# Notebook: an antibody Fv against a DIP1984 family protein

The target was a DIP1984 family protein from an unclassified *Paenibacillus*, possibly one domain of it. The binder was an antibody Fv with two chains, VH and VL. Each mutant was compared with the best design so far and replaced it only if it ranked better. No binding was measured for this notebook: structures and effects alike are computed.

Target: MKFAEALVNRSDLTRKIAQLKQRLERVVKVQEGEEPPEQPEALLQELERAVNEQTILIRVINRSPMR

Starting design, VH then VL: VH: EVQLVESGGGLVQPGGSLRLSCAASGFNVLFEMMHWVRQAPGKGLEWVAATYAILDSTTYADSVKGRFTISADTSKNTAYLQMNSLRAEDTAVYYCARFPLFPKRAYDYWGQGTLVTVSS VL: DIQMTQSPSSLSASVGDRVTITCRASQSIYSYLAWYQQKPGKAPKLLIYSASSLESGVPSRFSGSRSGTDFTLTISSLQPEDFATYYCQQSRGKPTFGQGTKVEIK

Modelled complex:
Amino acid sequence: MKFAEALVNRSDLTRKIAQLKQRLERVVKVQEGEEPPEQPEALLQELERAVNEQTILIRVINRSPMR
Amino acid sequence: EVQLVESGGGLVQPGGSLRLSCAASGFNVLFEMMHWVRQAPGKGLEWVAATYAILDSTTYADSVKGRFTISADTSKNTAYLQMNSLRAEDTAVYYCARFPLFPKRAYDYWGQGTLVTVSS
Amino acid sequence: DIQMTQSPSSLSASVGDRVTITCRASQSIYSYLAWYQQKPGKAPKLLIYSASSLESGVPSRFSGSRSGTDFTLTISSLQPEDFATYYCQQSRGKPTFGQGTKVEIK
Repeated sequence: MKFAEALVNRSDLTRKIAQLKQRLERVVKVQEGEEPPEQPEALLQELERAVNEQTILIRVINRSPMR
Repeated sequence: EVQLVESGGGLVQPGGSLRLSCAASGFNVLFEMMHWVRQAPGKGLEWVAATYAILDSTTYADSVKGRFTISADTSKNTAYLQMNSLRAEDTAVYYCARFPLFPKRAYDYWGQGTLVTVSS
Repeated sequence: DIQMTQSPSSLSASVGDRVTITCRASQSIYSYLAWYQQKPGKAPKLLIYSASSLESGVPSRFSGSRSGTDFTLTISSLQPEDFATYYCQQSRGKPTFGQGTKVEIK
């Protein structure tokens, strides 16, 4: 993976993680008699996967010379 | 295997401070709500504080607000409860517990507790 | 805050008896209610979540039900190991617990 591509992918993941956190905040709130608009388990799995991918990309960027 | 291990309890004078630790294993503290629940000797259970590290969110019982601070160090997979301005009524066994939002919204794992005694 | 009123405070029963413990919420909590068992010197143990869902590894003699703001834990045939204190807990808002029910074997 090129260094420039890794930087773009990290930026994309940062935005995705922010969006997933906002969705999670809405799910955390108690709602009167209504089901959440999306499945909380799938949301949590997707958030964990994205955070883990971000960690990997940060290590690649910090260890790799410019390519 | 999920495990929670509390430490840091002890005897302290009124007005003193203690920091409790909850070392977690078998899951990542970043992605789970972590709570502290206490039980005074011979009494029932009382919720104290909660943290949700992924959202950087904390909440507190009114009885401890402004005196206690819950936090998490995700690099150590550990939650903390900083207790300041301790009072005799804070004497209790303090449990840390995991609180999954889905599907349970309930405490599915508890530590064995650490005793805090606040006495002159 | 949401108050949980649990009854009775204590009860005595024989092995094999059907035992019923109730909790009433001060306002609607939907099905956001859990039941815990606690033995002396031990941490609480989750029995029931979401009012009626049985936690993995909990014997099927335990069951939970809801009618409006009234919630019930039932032990269909009391066993010697069920001697303990039981707590309900709501999770709609800041968690609050009932005061507990001590179940003693006659």

Residues are numbered sequentially along each chain, not by an antibody scheme. The site combined a helical surface (K21, L24, E25, V28, then P40, E41, L44, L47, E48, V51) with the loop between (V30 to P36, and Q39). It offered greasy side chains, a cluster of acids and exposed loop backbone. In the starting model, VH F31, Y52, I54, L55 and F102 covered the helices, while VL Y30 reached the loop at Q31, E32 and G33.

## 1. VH M33Q/R105L

This mutant changed CDR-H1 and CDR-H3, and its predicted effect was neutral; the starting design remained the best. Neither M33 nor its replacement Q33 held a lasting contact with the target. R105 had only grazed V28 and V30, whereas L105 settled against Q31. VH F102, VL Y30 and VL Y32 also gained loop contacts, and the contacts do not explain why these brought no benefit.

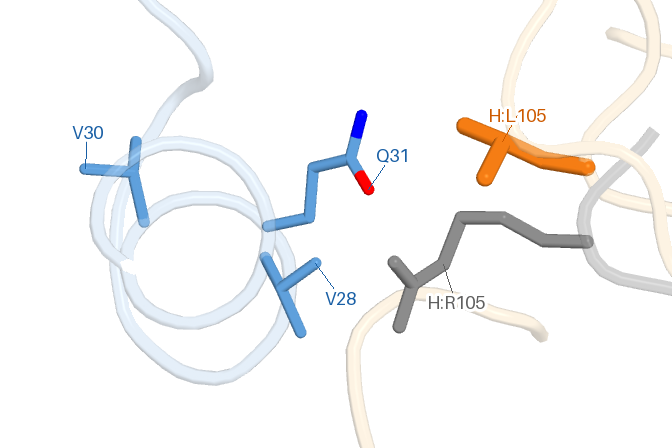
VH R105L, with the old side chain in gray, the new one in orange and the target's V28, V30 and Q31 in blue. Throughout, dashed lines are the polar contacts of just the one model drawn; the description keeps to bonds found in a majority of the models.

## 2. VH Y52R/F102K

Mutations in CDR-H2 and CDR-H3 put a positive charge at each position, and together they were computed to be strongly unfavorable. The starting design stayed in place. Y52 had covered the target's L24 and V28, and F102 had rested on P40 and E41. The mutant gave no reliable placement on the target, so no new contacts can be read. Charged side chains are probably poor substitutes for aromatic rings on this largely greasy surface, even with E41 nearby.

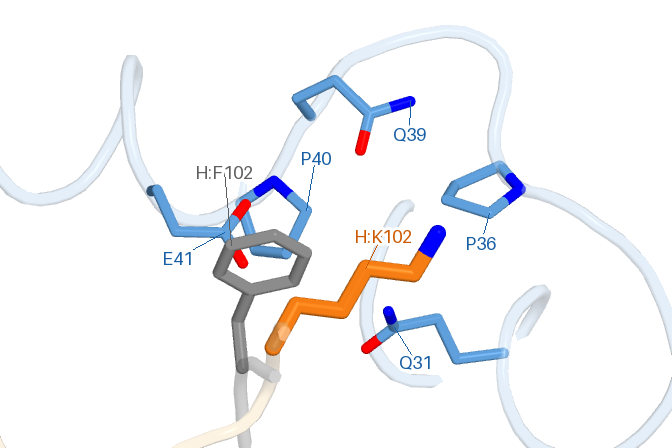
VH F102K, shown with the target's Q31, P36, Q39, P40 and E41.

## 3. VH Y52N/L101V

Here CDR-H2 received a small polar residue and CDR-H3 a shorter aliphatic one. The pair was expected to hurt badly, and the starting design was kept. Y52 had lain against L24 and V28, which L101 touched only lightly. With no trustworthy pose for the mutant, the two mutations cannot be separated. Asparagine's small, polar side chain probably could not replace the tyrosine ring.

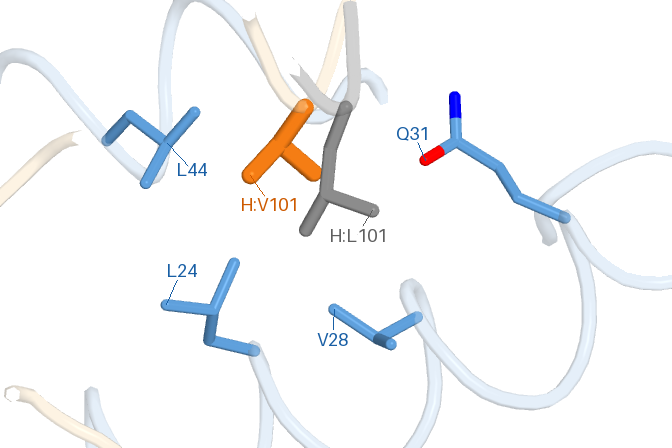
VH L101V, shown with the target's L24, V28, Q31 and L44.

## 4. VL Y30L/R92K

These mutations fell in CDR-L1 and CDR-L3, and no clear change was predicted; the starting design stayed the best. Y30 had contacted Q31 and E32 and hydrogen-bonded to the backbone of E32 and G33. L30 kept only light contact with Q31, G33 and E34. At position 92, lysine preserved the positive charge and, like arginine, made slight contact near E32. The contacts alone do not show why losing the tyrosine's bonds cost so little.

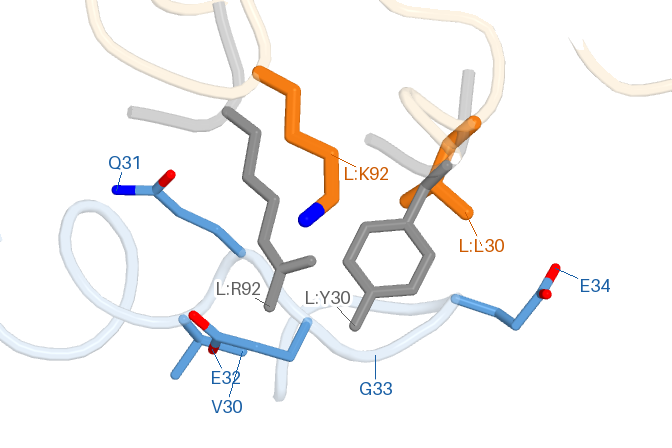
VL Y30L and R92K, shown with the target's V30, Q31, E32, G33 and E34.

## 5. VH Y52L/I54V

Both CDR-H2 mutations kept greasy side chains, yet the predicted effect was strongly negative. The starting design carried on unchanged. Y52 had covered L24 and V28, and I54 had sat against K21 and L47. No dependable pose remained to show what replaced those contacts. Leucine is greasy but not aromatic, so the ring at position 52 may matter beyond its greasiness, although I54V could share the blame.

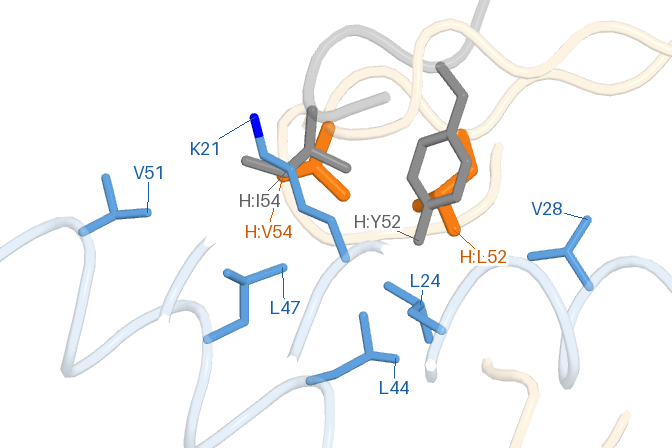
VH Y52L and I54V, shown with the target's K21, L24, V28, L44, L47 and V51.

## 6. VH F102Y/VL Y32H

One mutation lay in CDR-H3 and the other in CDR-L1. Together they were computed to be favorable, and this mutant became the best design so far. Y102 kept the contacts of F102 with P40 and E41. VL Y32 had made no lasting contact, whereas H32 hydrogen-bonded to the backbone of Q31 and G33. The unchanged VH R105 also gained a hydrogen bond to the backbone of V27. The added polar contacts may explain the gain, but the trial does not divide credit between the two mutations.

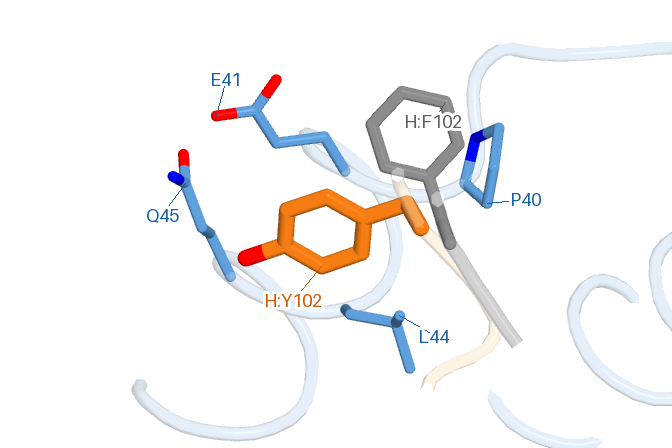
VH F102Y, shown with the target's P40, E41, L44 and Q45.

## 7. VH L101M/VL Y30V

With CDR-H3 and CDR-L1 altered, this mutant was expected to hurt, and the design from trial 6 was retained. M101 kept L101's contact with V28 and added L44. VL Y30, by contrast, had contacted E32, G33 and E34, and V30 held none of them. The hydrogen bond from VH R105 to the V27 backbone also disappeared. Valine is probably too small to replace tyrosine on the loop, though L101M may have contributed to the loss.

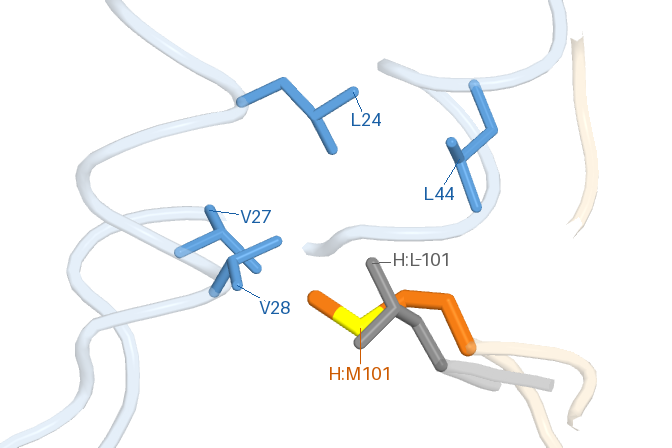
VH L101M, shown with the target's L24, V27, V28 and L44.

## 8. VH Y52F/Y102F/VL H32Y

Two of these mutations restored starting residues, at VH 102 and VL 32; Y52F was new. The predicted effect was negative, so the trial 6 design remained the reference. F52 kept the contacts with L24 and V28, and F102 added V27 to P40 and E41. VL Y32 lost the histidine's hydrogen bonds to the Q31 and G33 backbone, and VH R105 lost its bond to V27. Fewer polar contacts may account for the result, but the three mutations were not separated.

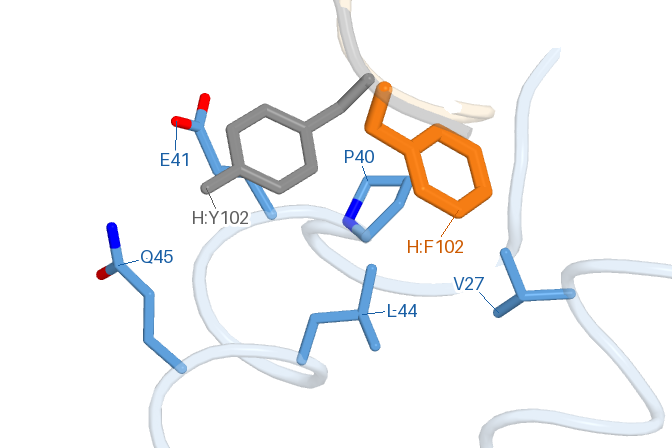
VH Y102F, shown with the target's V27, P40, E41, L44 and Q45.

## 9. VH I54M/L101F/VL R92Q

This mutant altered CDR-H2, CDR-H3 and CDR-L3 and was computed to be unfavorable; the best design so far did not change. M54 retained contact with K21 and L47, while F101 spread over L24, V27, V28 and L44. VL R92 had hydrogen-bonded to the E32 backbone, and Q92 kept contact with E32 without that bond. VH Y52 also lost V28, and VH R105 its bond to V27. Losing a positive charge beside E32 may have hurt, but any of the three could be responsible.

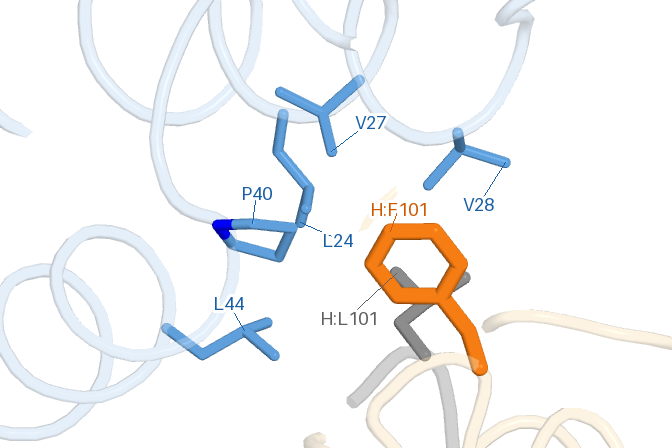
VH L101F, shown with the target's L24, V27, V28, P40 and L44.

## 10. VH L30Y/Y102F

A tyrosine entered CDR-H1 as CDR-H3 returned to phenylalanine. The pair was expected to hurt, leaving the trial 6 design as the best. L30 had only brushed V51; Y30 contacted it properly and hydrogen-bonded to K21. F102 kept P40, exchanged E41 for V27 and L44, and was accompanied by loss of the R105 bond to V27. VH I54 also lost K21, and VL Y30 lost E32. The new contacts may not have repaid those losses.

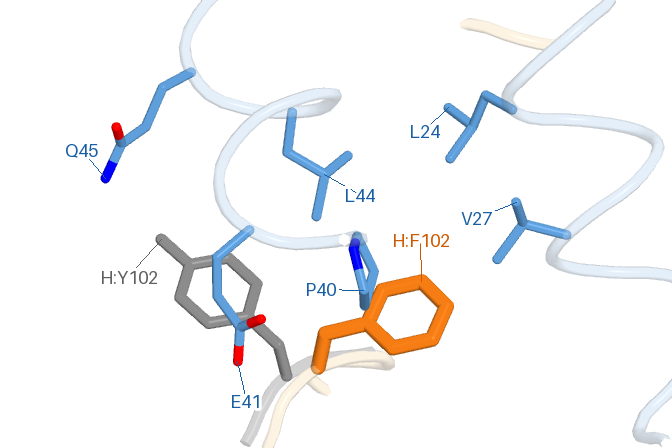
VH Y102F, shown with the target's L24, V27, P40, E41, L44 and Q45.

## 11. VH I54V/Y102F/VL H32Y

This time the two reversions came with a shorter side chain in CDR-H2. The prediction was again negative, and the trial 6 design was kept. V54 held L47 but lost K21, as might be expected from its smaller size. F102 contacted V27, V28 and P40, no longer E41. VL Y32 found P36 but lost the histidine's backbone hydrogen bonds, and the R105 bond to V27 was absent too. The separate costs cannot be assigned.

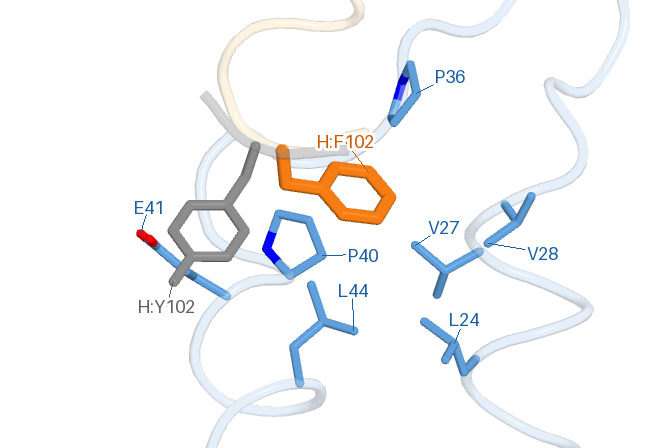
VH Y102F, shown with the target's L24, V27, V28, P36, P40, E41 and L44.

## 12. VH F31W/Y52F

These mutations exchanged one aromatic residue for another in CDR-H1 and CDR-H2. They were computed to be favorable, and the mutant became the new best design. W31 kept F31's contacts with E48 and V51 and added L47, while F52 still covered L24 and V28. VH M33 gained V28, and VL S31 gained hydrogen bonds to E34. Tryptophan's larger aromatic surface plausibly helped, but the pair was tested only together.

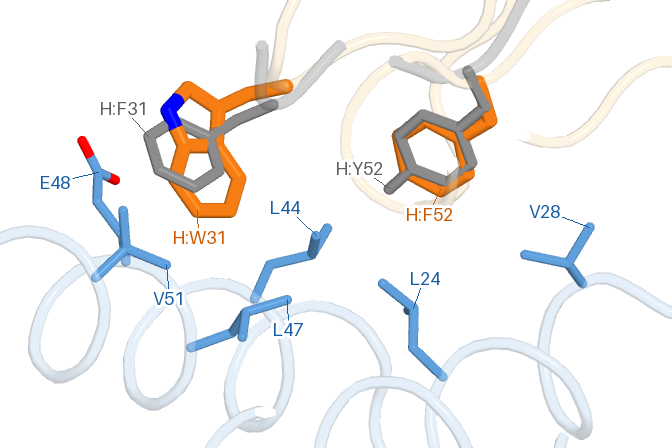
VH F31W and Y52F, shown with the target's L24, V28, L44, L47, E48 and V51.

## 13. VH E32Q/P100A/R105L

One CDR-H1 mutation joined two in CDR-H3, and the predicted effect was positive; this mutant took over as the best design so far. Positions 32 and 100 made no lasting target contact before or after. R105 had hydrogen-bonded to the backbone of V27 and V28 and contacted Q31; L105 kept only Q31. VH Y102 moved toward E35 and P36, giving up E41 and L44, and VL Y30 gained a hydrogen bond to E32. Those loop contacts may have outweighed the lost bonds, but no single mutation earns the credit.

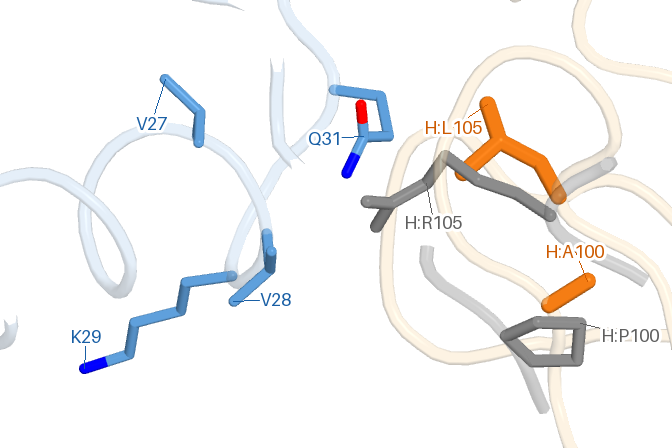
VH R105L and P100A, shown with the target's V27, V28, K29 and Q31.

## 14. VH L55N/Y102S

Small polar residues replaced larger side chains in CDR-H2 and CDR-H3. This was expected to hurt severely, and the trial 13 design stayed the best. L55 had covered K21, L24 and E25, while Y102 had contacted E35, P36 and P40. The model offered no settled pose from which to read replacements. Loss of greasy and aromatic surface is a likely cause, shared in unknown proportion.

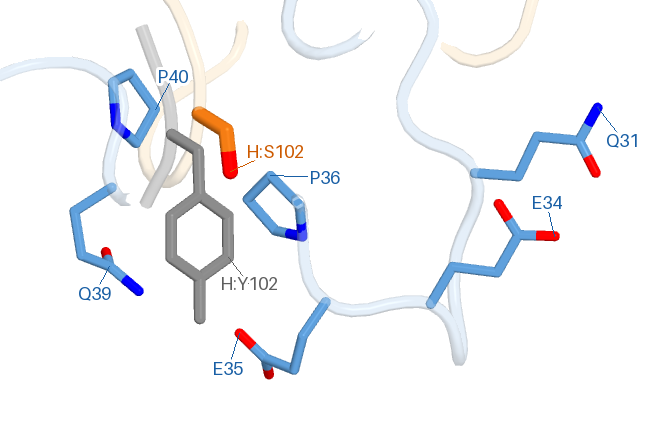
VH Y102S, shown with the target's Q31, E34, E35, P36, Q39 and P40.

## 15. VH L101G/Y102Q

Two neighbouring CDR-H3 residues were changed, and the mutant was computed to be strongly unfavorable; the trial 13 design was kept. L101 had touched V28 and P40, and Y102 had covered E35, P36 and P40. No believable placement survived. Glycine has no side chain to offer, and glutamine is polar but not aromatic, so the joint loss of surface probably mattered.

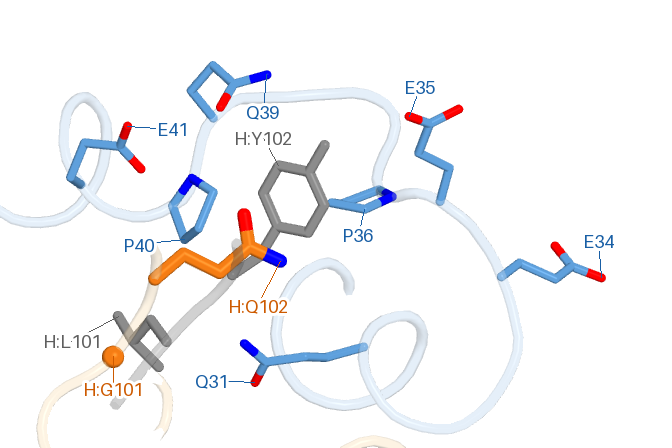
VH Y102Q and L101G, shown with the target's Q31, E34, E35, P36, Q39, P40 and E41.

## The final design

The best design overall was the mutant from trial 13, predicted to be far better than the start. It carried VH F31W, E32Q, Y52F, P100A, F102Y and R105L, with VL Y32H.

Final design, VH then VL: VH: EVQLVESGGGLVQPGGSLRLSCAASGFNVLWQMMHWVRQAPGKGLEWVAATFAILDSTTYADSVKGRFTISADTSKNTAYLQMNSLRAEDTAVYYCARFALYPKLAYDYWGQGTLVTVSS VL: DIQMTQSPSSLSASVGDRVTITCRASQSIYSHLAWYQQKPGKAPKLLIYSASSLESGVPSRFSGSRSGTDFTLTISSLQPEDFATYYCQQSRGKPTFGQGTKVEIK

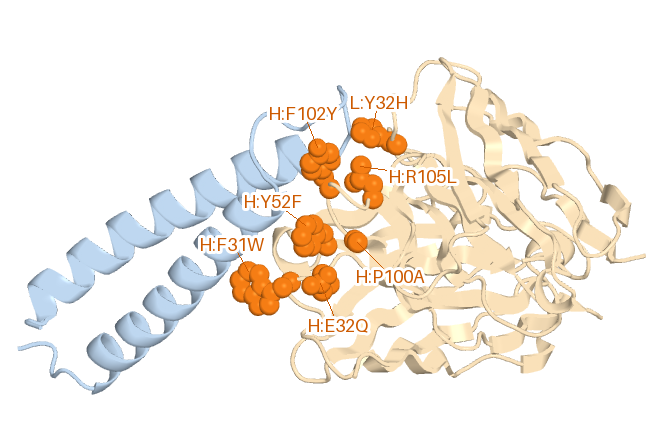
The whole final complex, with the target in pale blue, the binder in pale orange and the side chains that differ from the start as orange spheres.

## What this target wants from a binder

On the helices, the predictions favor broad greasy and aromatic cover. VH 52 appears to need an aromatic ring: phenylalanine was accepted in the improved trial 12 mutant, while arginine, asparagine and leucine all appeared in severe failures. Tryptophan suits VH 31, where it reached L44, L47, E48 and V51 in the final model. Isoleucine at VH 54 and leucine at VH 55 and 101 remain the safest choices, though every alternative there was tested alongside other mutations.

VH 102 sits where helix meets loop, and tyrosine is favored. Phenylalanine supported a pose but accompanied weaker predictions when it returned; lysine, serine and glutamine came with severe losses.

The acidic loop favors polar and positively charged partners from VL. Y30 and H32 reached its backbone, S31 bonded to E34, and R92 and R66 formed salt bridges with E32 and E34. Valine at VL 30 and glutamine at VL 92 occurred in weaker mutants, but leucine at 30 with lysine at 92 made no clear difference.

At VH 105, leucine was neutral in one combination and part of an improvement in another, so arginine's backbone hydrogen bonds seem dispensable. Above all, the predictions advise against placing small or charged side chains where the greasy helical surface needs cover.